Side-chain changes in a nanobody against a calcineurin-like phosphoesterase

The target is a bacterial calcineurin-like phosphoesterase domain-containing protein.

Target sequence: MEETCYSIDIQGARIIALNSHRQQADQVPWLEERLKNNPNRWTIVTFHHPILSSAKGRDNKELRDLWKPVFDKYKVDLVLQGHDHTYARAGFEKVPSSINAKQKSGTMYVVSVSGSKMYDLVPQDWMARRGEDTQLYQIVRVERDRIVYESRTATGEKYDAFELRKRPGRANDLIDRNPKTPERRRPATKPPAE

Starting nanobody, numbered sequentially along the chain: QVQLVESGGGLVQAGGSLRLSCAASGRNSRTLVVGWFRQAPGKEREIVGAINLILLNTYYADSVRGRVTISRDYAQNTVYLQMNSLKPEDTAVYYCAATNLIILGEIELEELYAYWGQGTQVTVSS

Computed backbone of the complex, before any changes:
Amino acid sequence: MEETCYSIDIQGARIIALNSHRQQADQVPWLEERLKNNPNRWTIVTFHHPILSSAKGRDNKELRDLWKPVFDKYKVDLVLQGHDHTYARAGFEKVPSSINAKQKSGTMYVVSVSGSKMYDLVPQDWMARRGEDTQLYQIVRVERDRIVYESRTATGEKYDAFELRKRPGRANDLIDRNPKTPERRRPATKPPAE
Amino acid sequence: QVQLVESGGGLVQAGGSLRLSCAASGRNSRTLVVGWFRQAPGKEREIVGAINLILLNTYYADSVRGRVTISRDYAQNTVYLQMNSLKPEDTAVYYCAATNLIILGEIELEELYAYWGQGTQVTVSS
């Protein structure tokens, strides 16, 4: 399957799936058209390789420089990223705009990857909730004036949660619903001797 | 709200093939994730495979990987489970399940599925 770049309108949201594997620059004009001509109250973007990465050695600065300014220009509400085999959710006020560094992005960023493959999480200032070595799934409910997000463990326990509340003409409000349970982190391991 | 109807079950000889269908109907019947589960006598219900109809990713349980394929008929709001190289241990009641929630990430967890069909029997004779 070579073409995975598409969008769908559902439940008052436009969901835009980008292909982070190839032809990333070629997708920008299409992405801008989908964002500019969006009649929905909510915009969600999803893709595999994160632009705000939680795992050691997996930062994608080139991709971030290409796509994040577009997300900031069109005020994307929620970005859901995979790949890193770790979990991180942004502090809503911790991600600056790529267009105006004196302003916040207004976009909520999440990295979450399923499976048992373990990568080391690299804590960063943008993160408000972190997770390692834990299988998680995400439920997103879209309502007219809010998005309700939950991340749950494989046994159904809530690990993270938040709401985005739509405010016409200004940035969304965030209601943090983090259950404040201990973050699941791997025990520190000694580095190999050099 | 969402009603799911399975069809295509029956008796088949080992090594044979069978295609199950899951048709969704009802007001607001657009399903976003569809899963196939099965339950053999005396065993817990287990996932066979699933598809996220928005993200188009699939999941297949290890016990059936390589032998099953999930496909869709978008116009008819129908999802299919094609099963090949059937074995007697595939004998079970097969359930279609779905959610109309936007799910991102793993789709193999039973807790995700709010709507369930009545089930269709698949019997594989040796």
């Amino acid at each position: 399957m070579e073409e995975t770049c598409y969008s769908i309108d559902i439940q008052g949201a436009r969901i835009i799936a980008l292909n982070s594997h190839r032809q990333q620059a070629d997708q920008v004009p299409w992405l801008e058209e989908r964002l500019k001509n969006n009649p929905n109250r909510w915009t969600i973007v999803t893709f595999h390789h994160p632009i705000l990465s939680s795992a050691k050695g997996r930062d994608n600065k080139e991709l971030r420089d290409l796509w994040k300014p577009v997300f900031d220009k069109y005020k994307v509400d929620l970005v859901l990223q995979g790949h890193d085999h770790t979990y991180a959710r942004a502090g809503f006020e911790k991600v600056p705009s790529s267009i105006n560094a004196k302003q916040k992005s207004g976009t909520m960023y999440v990295v979450s990857v399923s499976g048992s493959k373990m990568y080391d999480l690299v804590p960063q200032d943008w993160m408000a909730r972190r997770g390692e070595d834990t299988q998680l799934y995400q439920i997103v409910r879209v309502e007219r004036d809010r998005i309700v997000y939950e991340s749950r463990t494989a046994t159904g326990e809530k690990y993270d949660a938040f709401e985005l509340r739509k405010r016409p003409g200004r940035a969304n409000d965030l209601i943090d619903r983090n259950p404040k349970t201990p973050e699941r982190r791997r025990p520190a391991t000694k580095p190999p001797a050099e | 709200q969402v009603q799911l109807v399975e069809s295509g079950g029956g008796l088949v000889q080992a090594g044979g093939s069978l295609r199950l269908s899951c048709a969704a109907s009802g007001r607001n019947s657009r399903t976003l994730v569809v899963g196939w589960f099965r339950q053999a006598p005396g065993k817990e219900r287990e996932i066979v495979g699933a598809i996220n109809l928005i993200l188009l990713n699939t999941y297949y349980a290890d016990s059936v990987r390589g032998r099953v394929t999930i496909s869709r008929d978008y116009a008819q709001n129908t999802v299919y489970l094609q099963m090949n190289s059937l074995k007697p241990e595939d004998t079970a009641v097969y359930y279609c399940a779905a959610t109309n929630l936007i799910i991102l990430g793993e789709i193999e967890l039973e807790e995700l599925y709010a709507y369930w069909g009545q089930g269709t029997q698949v019997t594989v004779s040796s």

All structures and effects on binding described here come from computation, not from experiment.

The first mutant is L112G, in the nanobody's CDR3, where Leu112 rests against the target's Tyr137. This mutation is expected to reduce affinity. No reliable bound structure emerges, but glycine may cost both hydrophobic contact and loop rigidity.

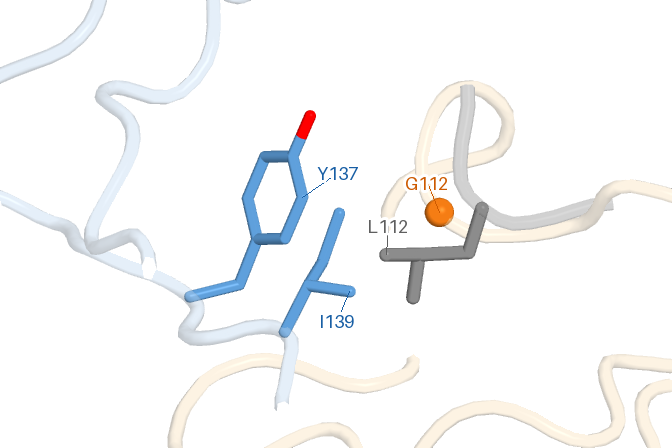
L112G near target Tyr137 and Ile139, with the old side chain in gray, the new one in orange and target residues in blue. Dashes in these pictures mark polar contacts in a single prediction; the text goes by what most predictions agree on, which may be fewer bonds.

L112H puts histidine in place of the same leucine beside Tyr137. It ranks level with the parent sequence. His112 keeps that contact, although nanobody Ile103 loses touch with target Ile139. A ring can apparently stand in for leucine here.

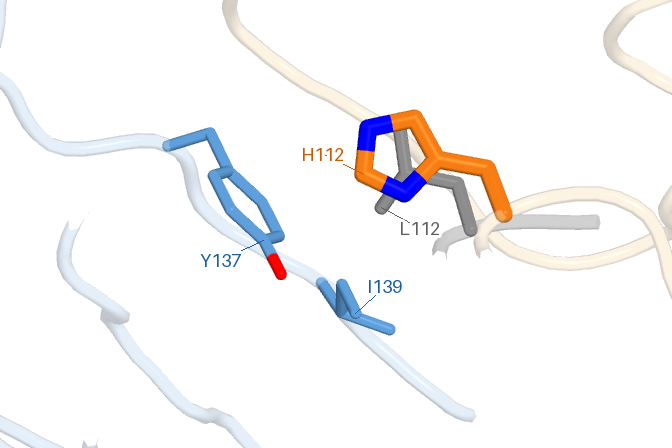
L112H with target Tyr137 and Ile139.

In CDR2, Leu56 lies against the target's Tyr6, and L56I moves the branch point of its side chain. Predicted affinity is essentially unchanged. Ile56 only grazes Tyr6, which suggests that a close fit here matters little.

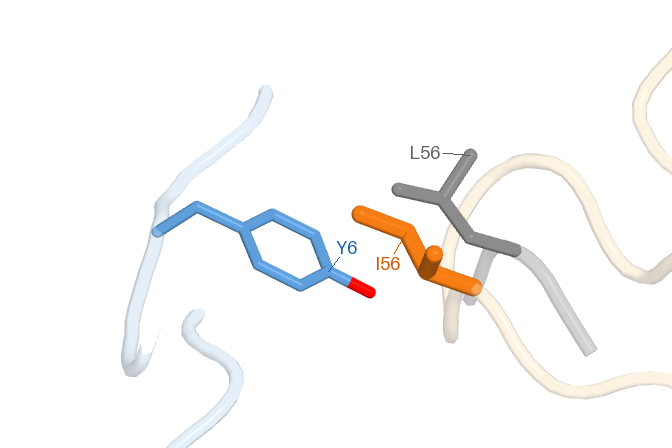
L56I beside target Tyr6.

I102W alters a CDR3 residue that contacts target Ile15 and Val140 and forms a backbone-to-backbone hydrogen bond with Val140. The mutant ranks worse. Its binding mode is uncertain, but tryptophan is probably too large to sit among these strand residues while the backbones stay paired.

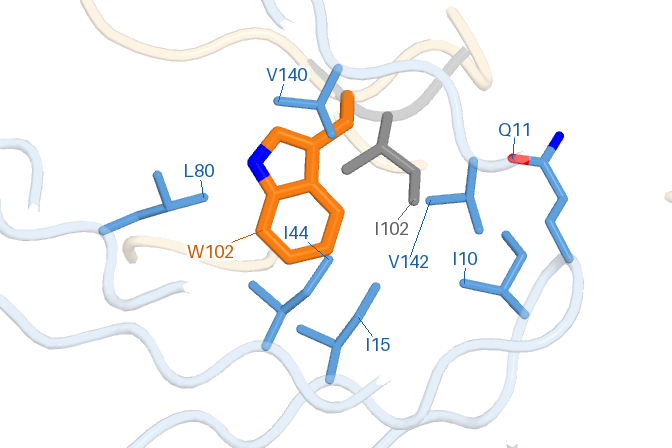
I102W among target residues including Ile15, Ile44, Leu80 and Val140.

I54L+I103L exchanges two isoleucines for leucines. In CDR2, Ile54 touches target Ile15 and hydrogen-bonds through its backbone to Tyr6, while Ile103 in CDR3 meets target Ile139. Together the mutations leave the ranking about where it was. The leucines reproduce these contacts, as suits side chains of equal size and similar hydrophobicity.

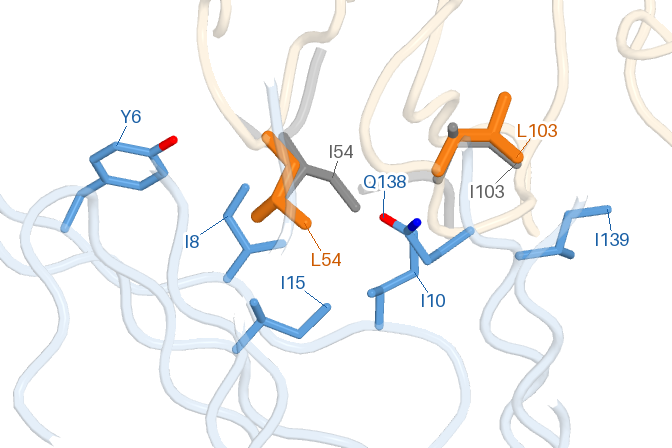
I54L+I103L with target residues including Tyr6, Ile15 and Ile139.

E106D shortens CDR3's Glu106, which contacts target Ser114 and hydrogen-bonds to the backbone of Gly115. No real change in affinity is expected. Asp106 loses the hydrogen bond and merely brushes Ser114, Gln135 and Tyr137, so the glutamate's interactions probably contribute little overall.

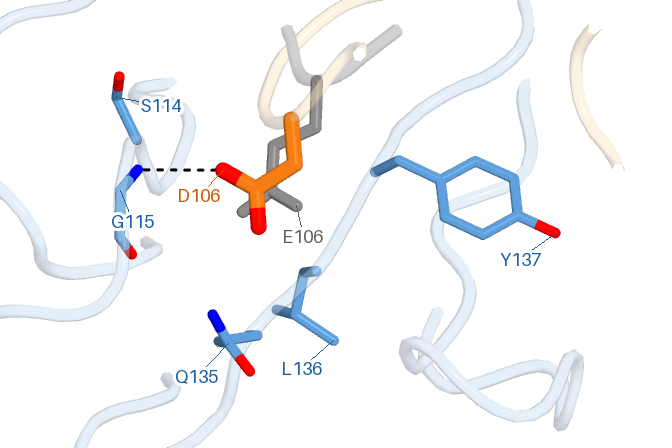
E106D near target Ser114, Gly115, Gln135 and Tyr137.

In CDR1, Leu32 sits against the target's Ile10. The mutant L32Y ranks alongside the parent sequence. Tyr32 keeps that contact and hydrogen-bonds to target Gln11, while nanobody Ile54 reaches Ile10 and Leu104 reaches Val140. However, nanobody Asn100 loses its backbone hydrogen bond to Gln11, and the gains and loss may cancel.

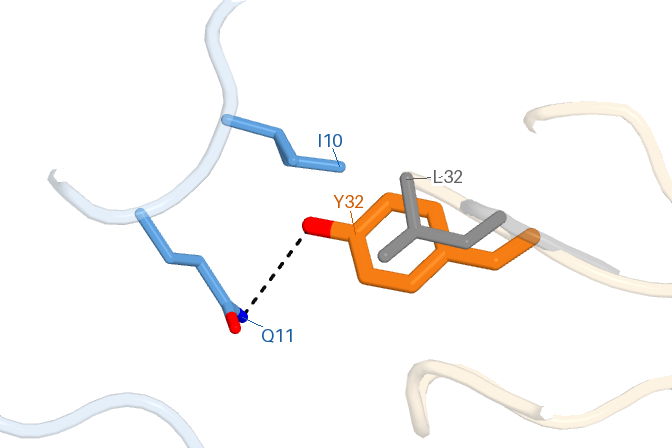
L32Y with target Ile10 and Gln11.

I54Y places an aromatic ring where Ile54 meets target Ile15 and bonds to Tyr6. Reduced affinity is expected. The complex cannot be modelled with confidence, though a plausible cause is that the rigid ring overfills a space suited to isoleucine.

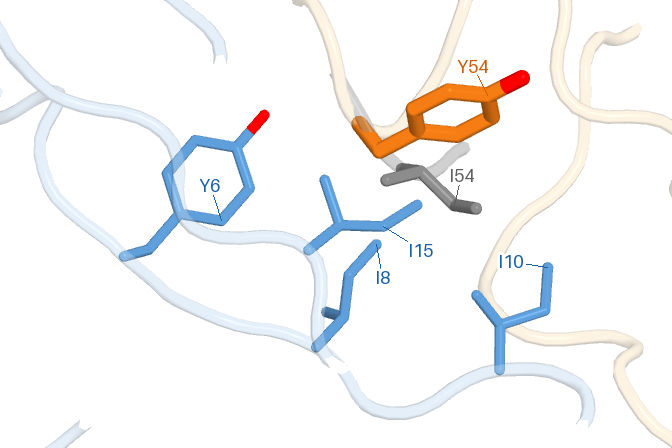
I54Y near target Tyr6, Ile8, Ile10 and Ile15.

L56F introduces a ring at the leucine that leans on target Tyr6. The ranking holds steady. Phe56 also lies against Tyr6, and nanobody Glu106 picks up a contact with target Gln135. Pairing the aromatic rings seems to offer no advantage.

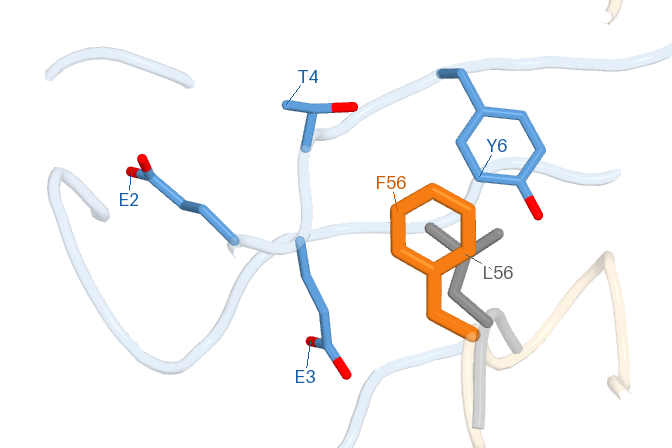
L56F near target Glu3 and Tyr6, with the old nanobody laid onto the new pose.

I54M+I102Q replaces both isoleucines that contact target Ile15, whose backbones bond to Tyr6 and Val140 respectively. This mutant ranks far worse, and no dependable pose is found. Polar glutamine may be poorly suited to the hydrophobic surface, and flexible methionine may fit less snugly, but their effects cannot be separated.

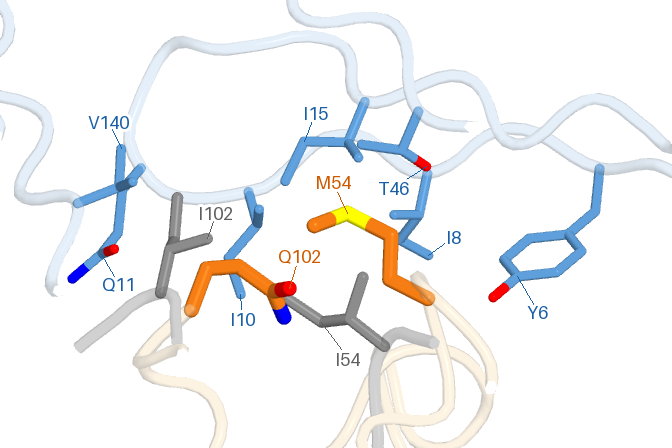
I54M+I102Q with target residues including Tyr6, Ile15 and Val140.

L56K brings a positive charge to the leucine position next to target Tyr6. Affinity is expected to stay much the same. Lys56 still touches Tyr6, presumably using its hydrocarbon stem while the charge remains in solvent.

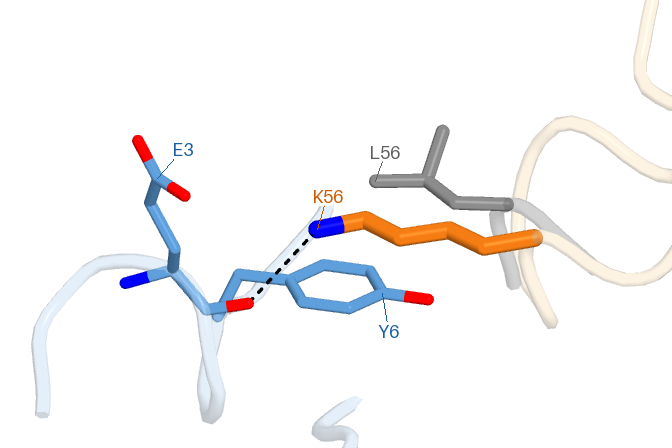
L56K near target Glu3 and Tyr6.

L56I+E106R changes the leucine at target Tyr6 and reverses the charge of the glutamate at Ser114 and Gly115. The pair is expected to enhance affinity greatly, and this mutant becomes the parent sequence. The nanobody shifts its pose: Ile56 rests on Tyr6, while Arg106 lies along target Tyr137 and hydrogen-bonds to the backbone of Ala154. Nanobody Asn100 gives up its bond to Gln11, and Ile103 and Leu112 lose their contacts with Ile139 and Tyr137.

Since L56I alone was neutral, arginine is the likelier source of the gain, although the mutations could act together. Its long side chain can cover an aromatic ring and still donate a hydrogen bond to a backbone carbonyl.

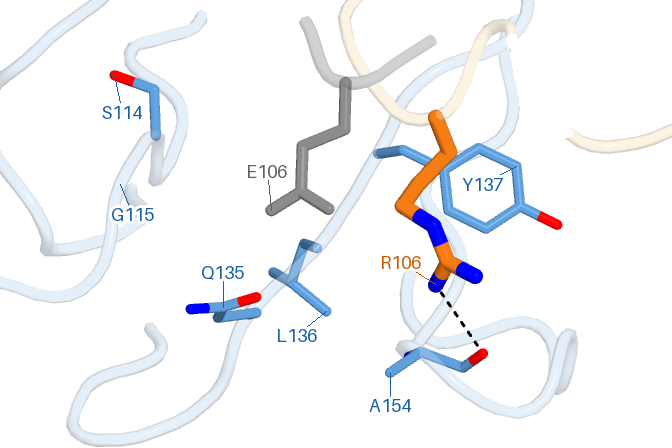
E106R with target residues including Ser114, Gly115, Tyr137 and Ala154.

On this parent sequence, I54S+R106P replaces the isoleucine at target Ile15 and Tyr6 and the arginine at Tyr137 and Ala154. A large reduction in affinity is expected. Ser54 retains the backbone bond to Tyr6 but loses Ile15. Pro106 touches Ser114 and Tyr137 but lacks the bond to Ala154. Nanobody Ile103 and Leu112 regain their earlier contacts, which does not compensate. Either mutation, or both, could be responsible.

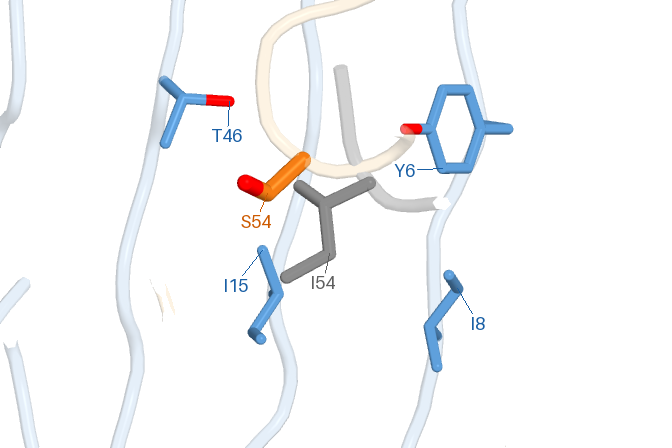
I54S near target Tyr6, Ile8, Ile15 and Thr46.

T31L+N100H combines a change at CDR1's Thr31, which has no consistent target contact, with one at CDR3's Asn100, now next to target Ile10. The mutant ranks neither better nor worse. Leu31 also stays clear of the target, while His100 contacts Gln11 and hydrogen-bonds to it through backbone and side chain. Such bonds to a loop residue may simply replace bonds to water.

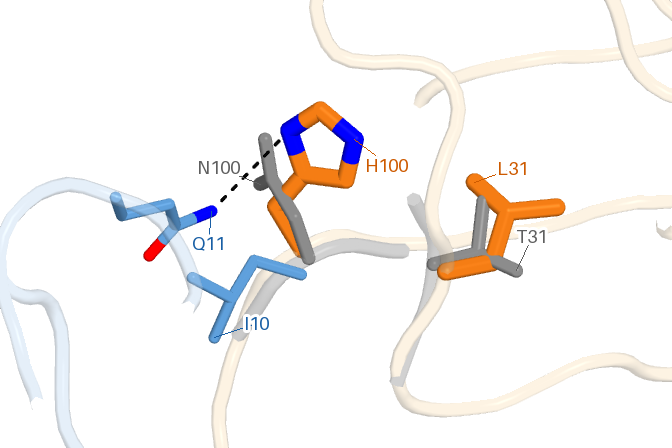
T31L+N100H near target Ile10 and Gln11.

I103L is next tried alone, at a point where Ile103 only skims target Gln138. It ranks better and is carried into the parent sequence. Leu103 restores the contact with target Ile139. Leucine branches farther from the backbone than isoleucine, which may help it reach Ile139 in the shifted pose. In the earlier I54L+I103L mutant, that contact was already present.

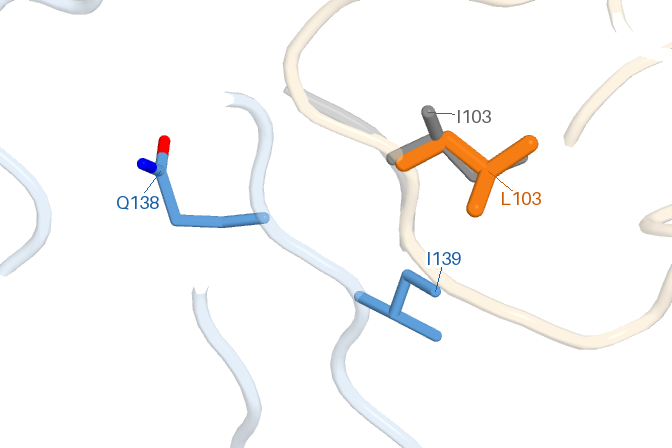
I103L with target Gln138 and Ile139.

G105T adds a side chain to a CDR3 glycine that lightly touches target Tyr137. It is expected to reduce affinity sharply. Thr105 makes only glancing contact with Leu136 and Tyr137, and both its neighbors suffer: Leu104 loses its backbone pairing and contact with target Gln138, and Arg106 loses its bond to Ala154. Glycine probably permits a bend or close approach that threonine cannot accommodate.

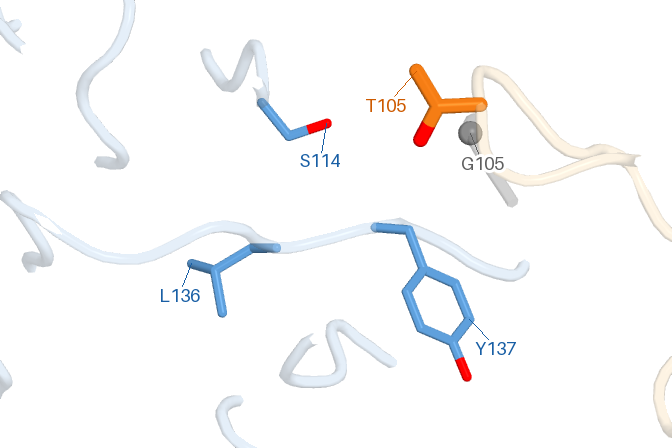
G105T near target Ser114, Leu136 and Tyr137.

I54L alone changes the isoleucine that touches target Ile15 and bonds through its backbone to Tyr6. Enhanced affinity is expected, and the mutation is kept. Leu54 has the same partners, so the contacts do not explain the gain. Both I54L and I103L help here despite being neutral as a pair on the starting nanobody, which suggests that their value depends on the surrounding sequence and pose.

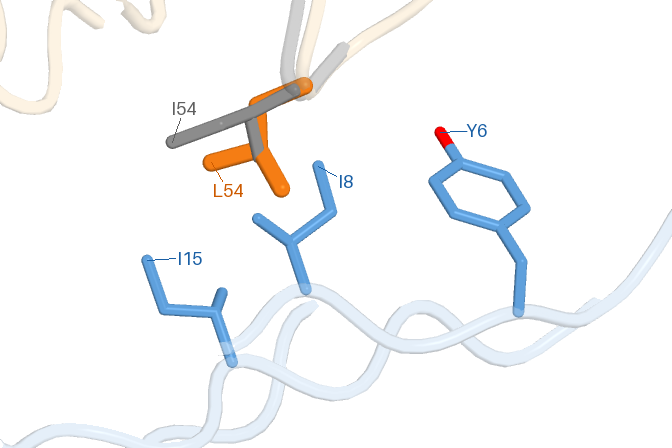
I54L with target Tyr6, Ile8 and Ile15.

The best design overall is I54L+L56I+I103L+E106R. It ranks far better than the starting nanobody, and its interface is predicted with confidence.

Final nanobody sequence: QVQLVESGGGLVQAGGSLRLSCAASGRNSRTLVVGWFRQAPGKEREIVGAINLLLINTYYADSVRGRVTISRDYAQNTVYLQMNSLKPEDTAVYYCAATNLILLGRIELEELYAYWGQGTQVTVSS

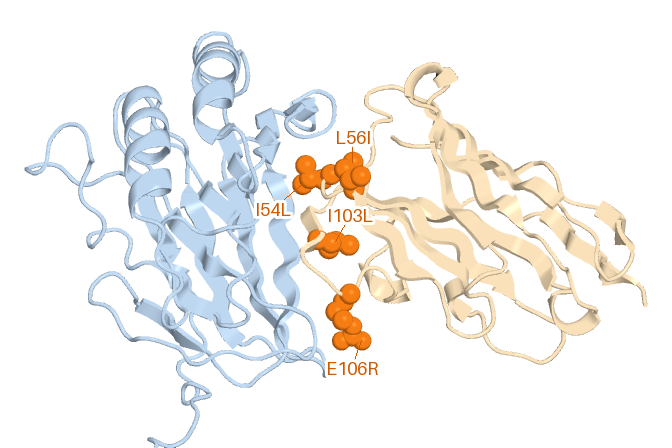
The final complex, with the target in pale blue, the nanobody in pale orange and the side chains that differ from the start as orange spheres.

Against this target, the predictions favor a CDR3 that pairs with the strand running from Tyr137 to Arg141. Nanobody Ile102 and Leu104 make backbone hydrogen bonds with target Val140 and Gln138, while their side chains meet Ile15, Val140 and Leu80. Nanobody Leu101, Leu103 and Leu112 gather around target Ile139, and Leu109 touches Tyr137. Medium-sized aliphatic residues suit this surface. Just beyond the paired segment, the models favor glycine at nanobody position 105 and arginine at 106, reaching target Tyr137 and the Ala154 backbone.

Nearby, nanobody Arg30 and Leu32 cover target Ile8 and Ile10, and leucine is the preferred residue at position 54, against Ile15. Position 56 tolerates aliphatic, aromatic or positively charged side chains, and extra hydrogen bonds to target Gln11 bring no predicted benefit. The predictions argue against large rings at nanobody positions 54 and 102, threonine at 105 and glycine at 112. Polar residues at 54 or 102 and proline at 106 also look unfavorable, though they appear only in double mutants.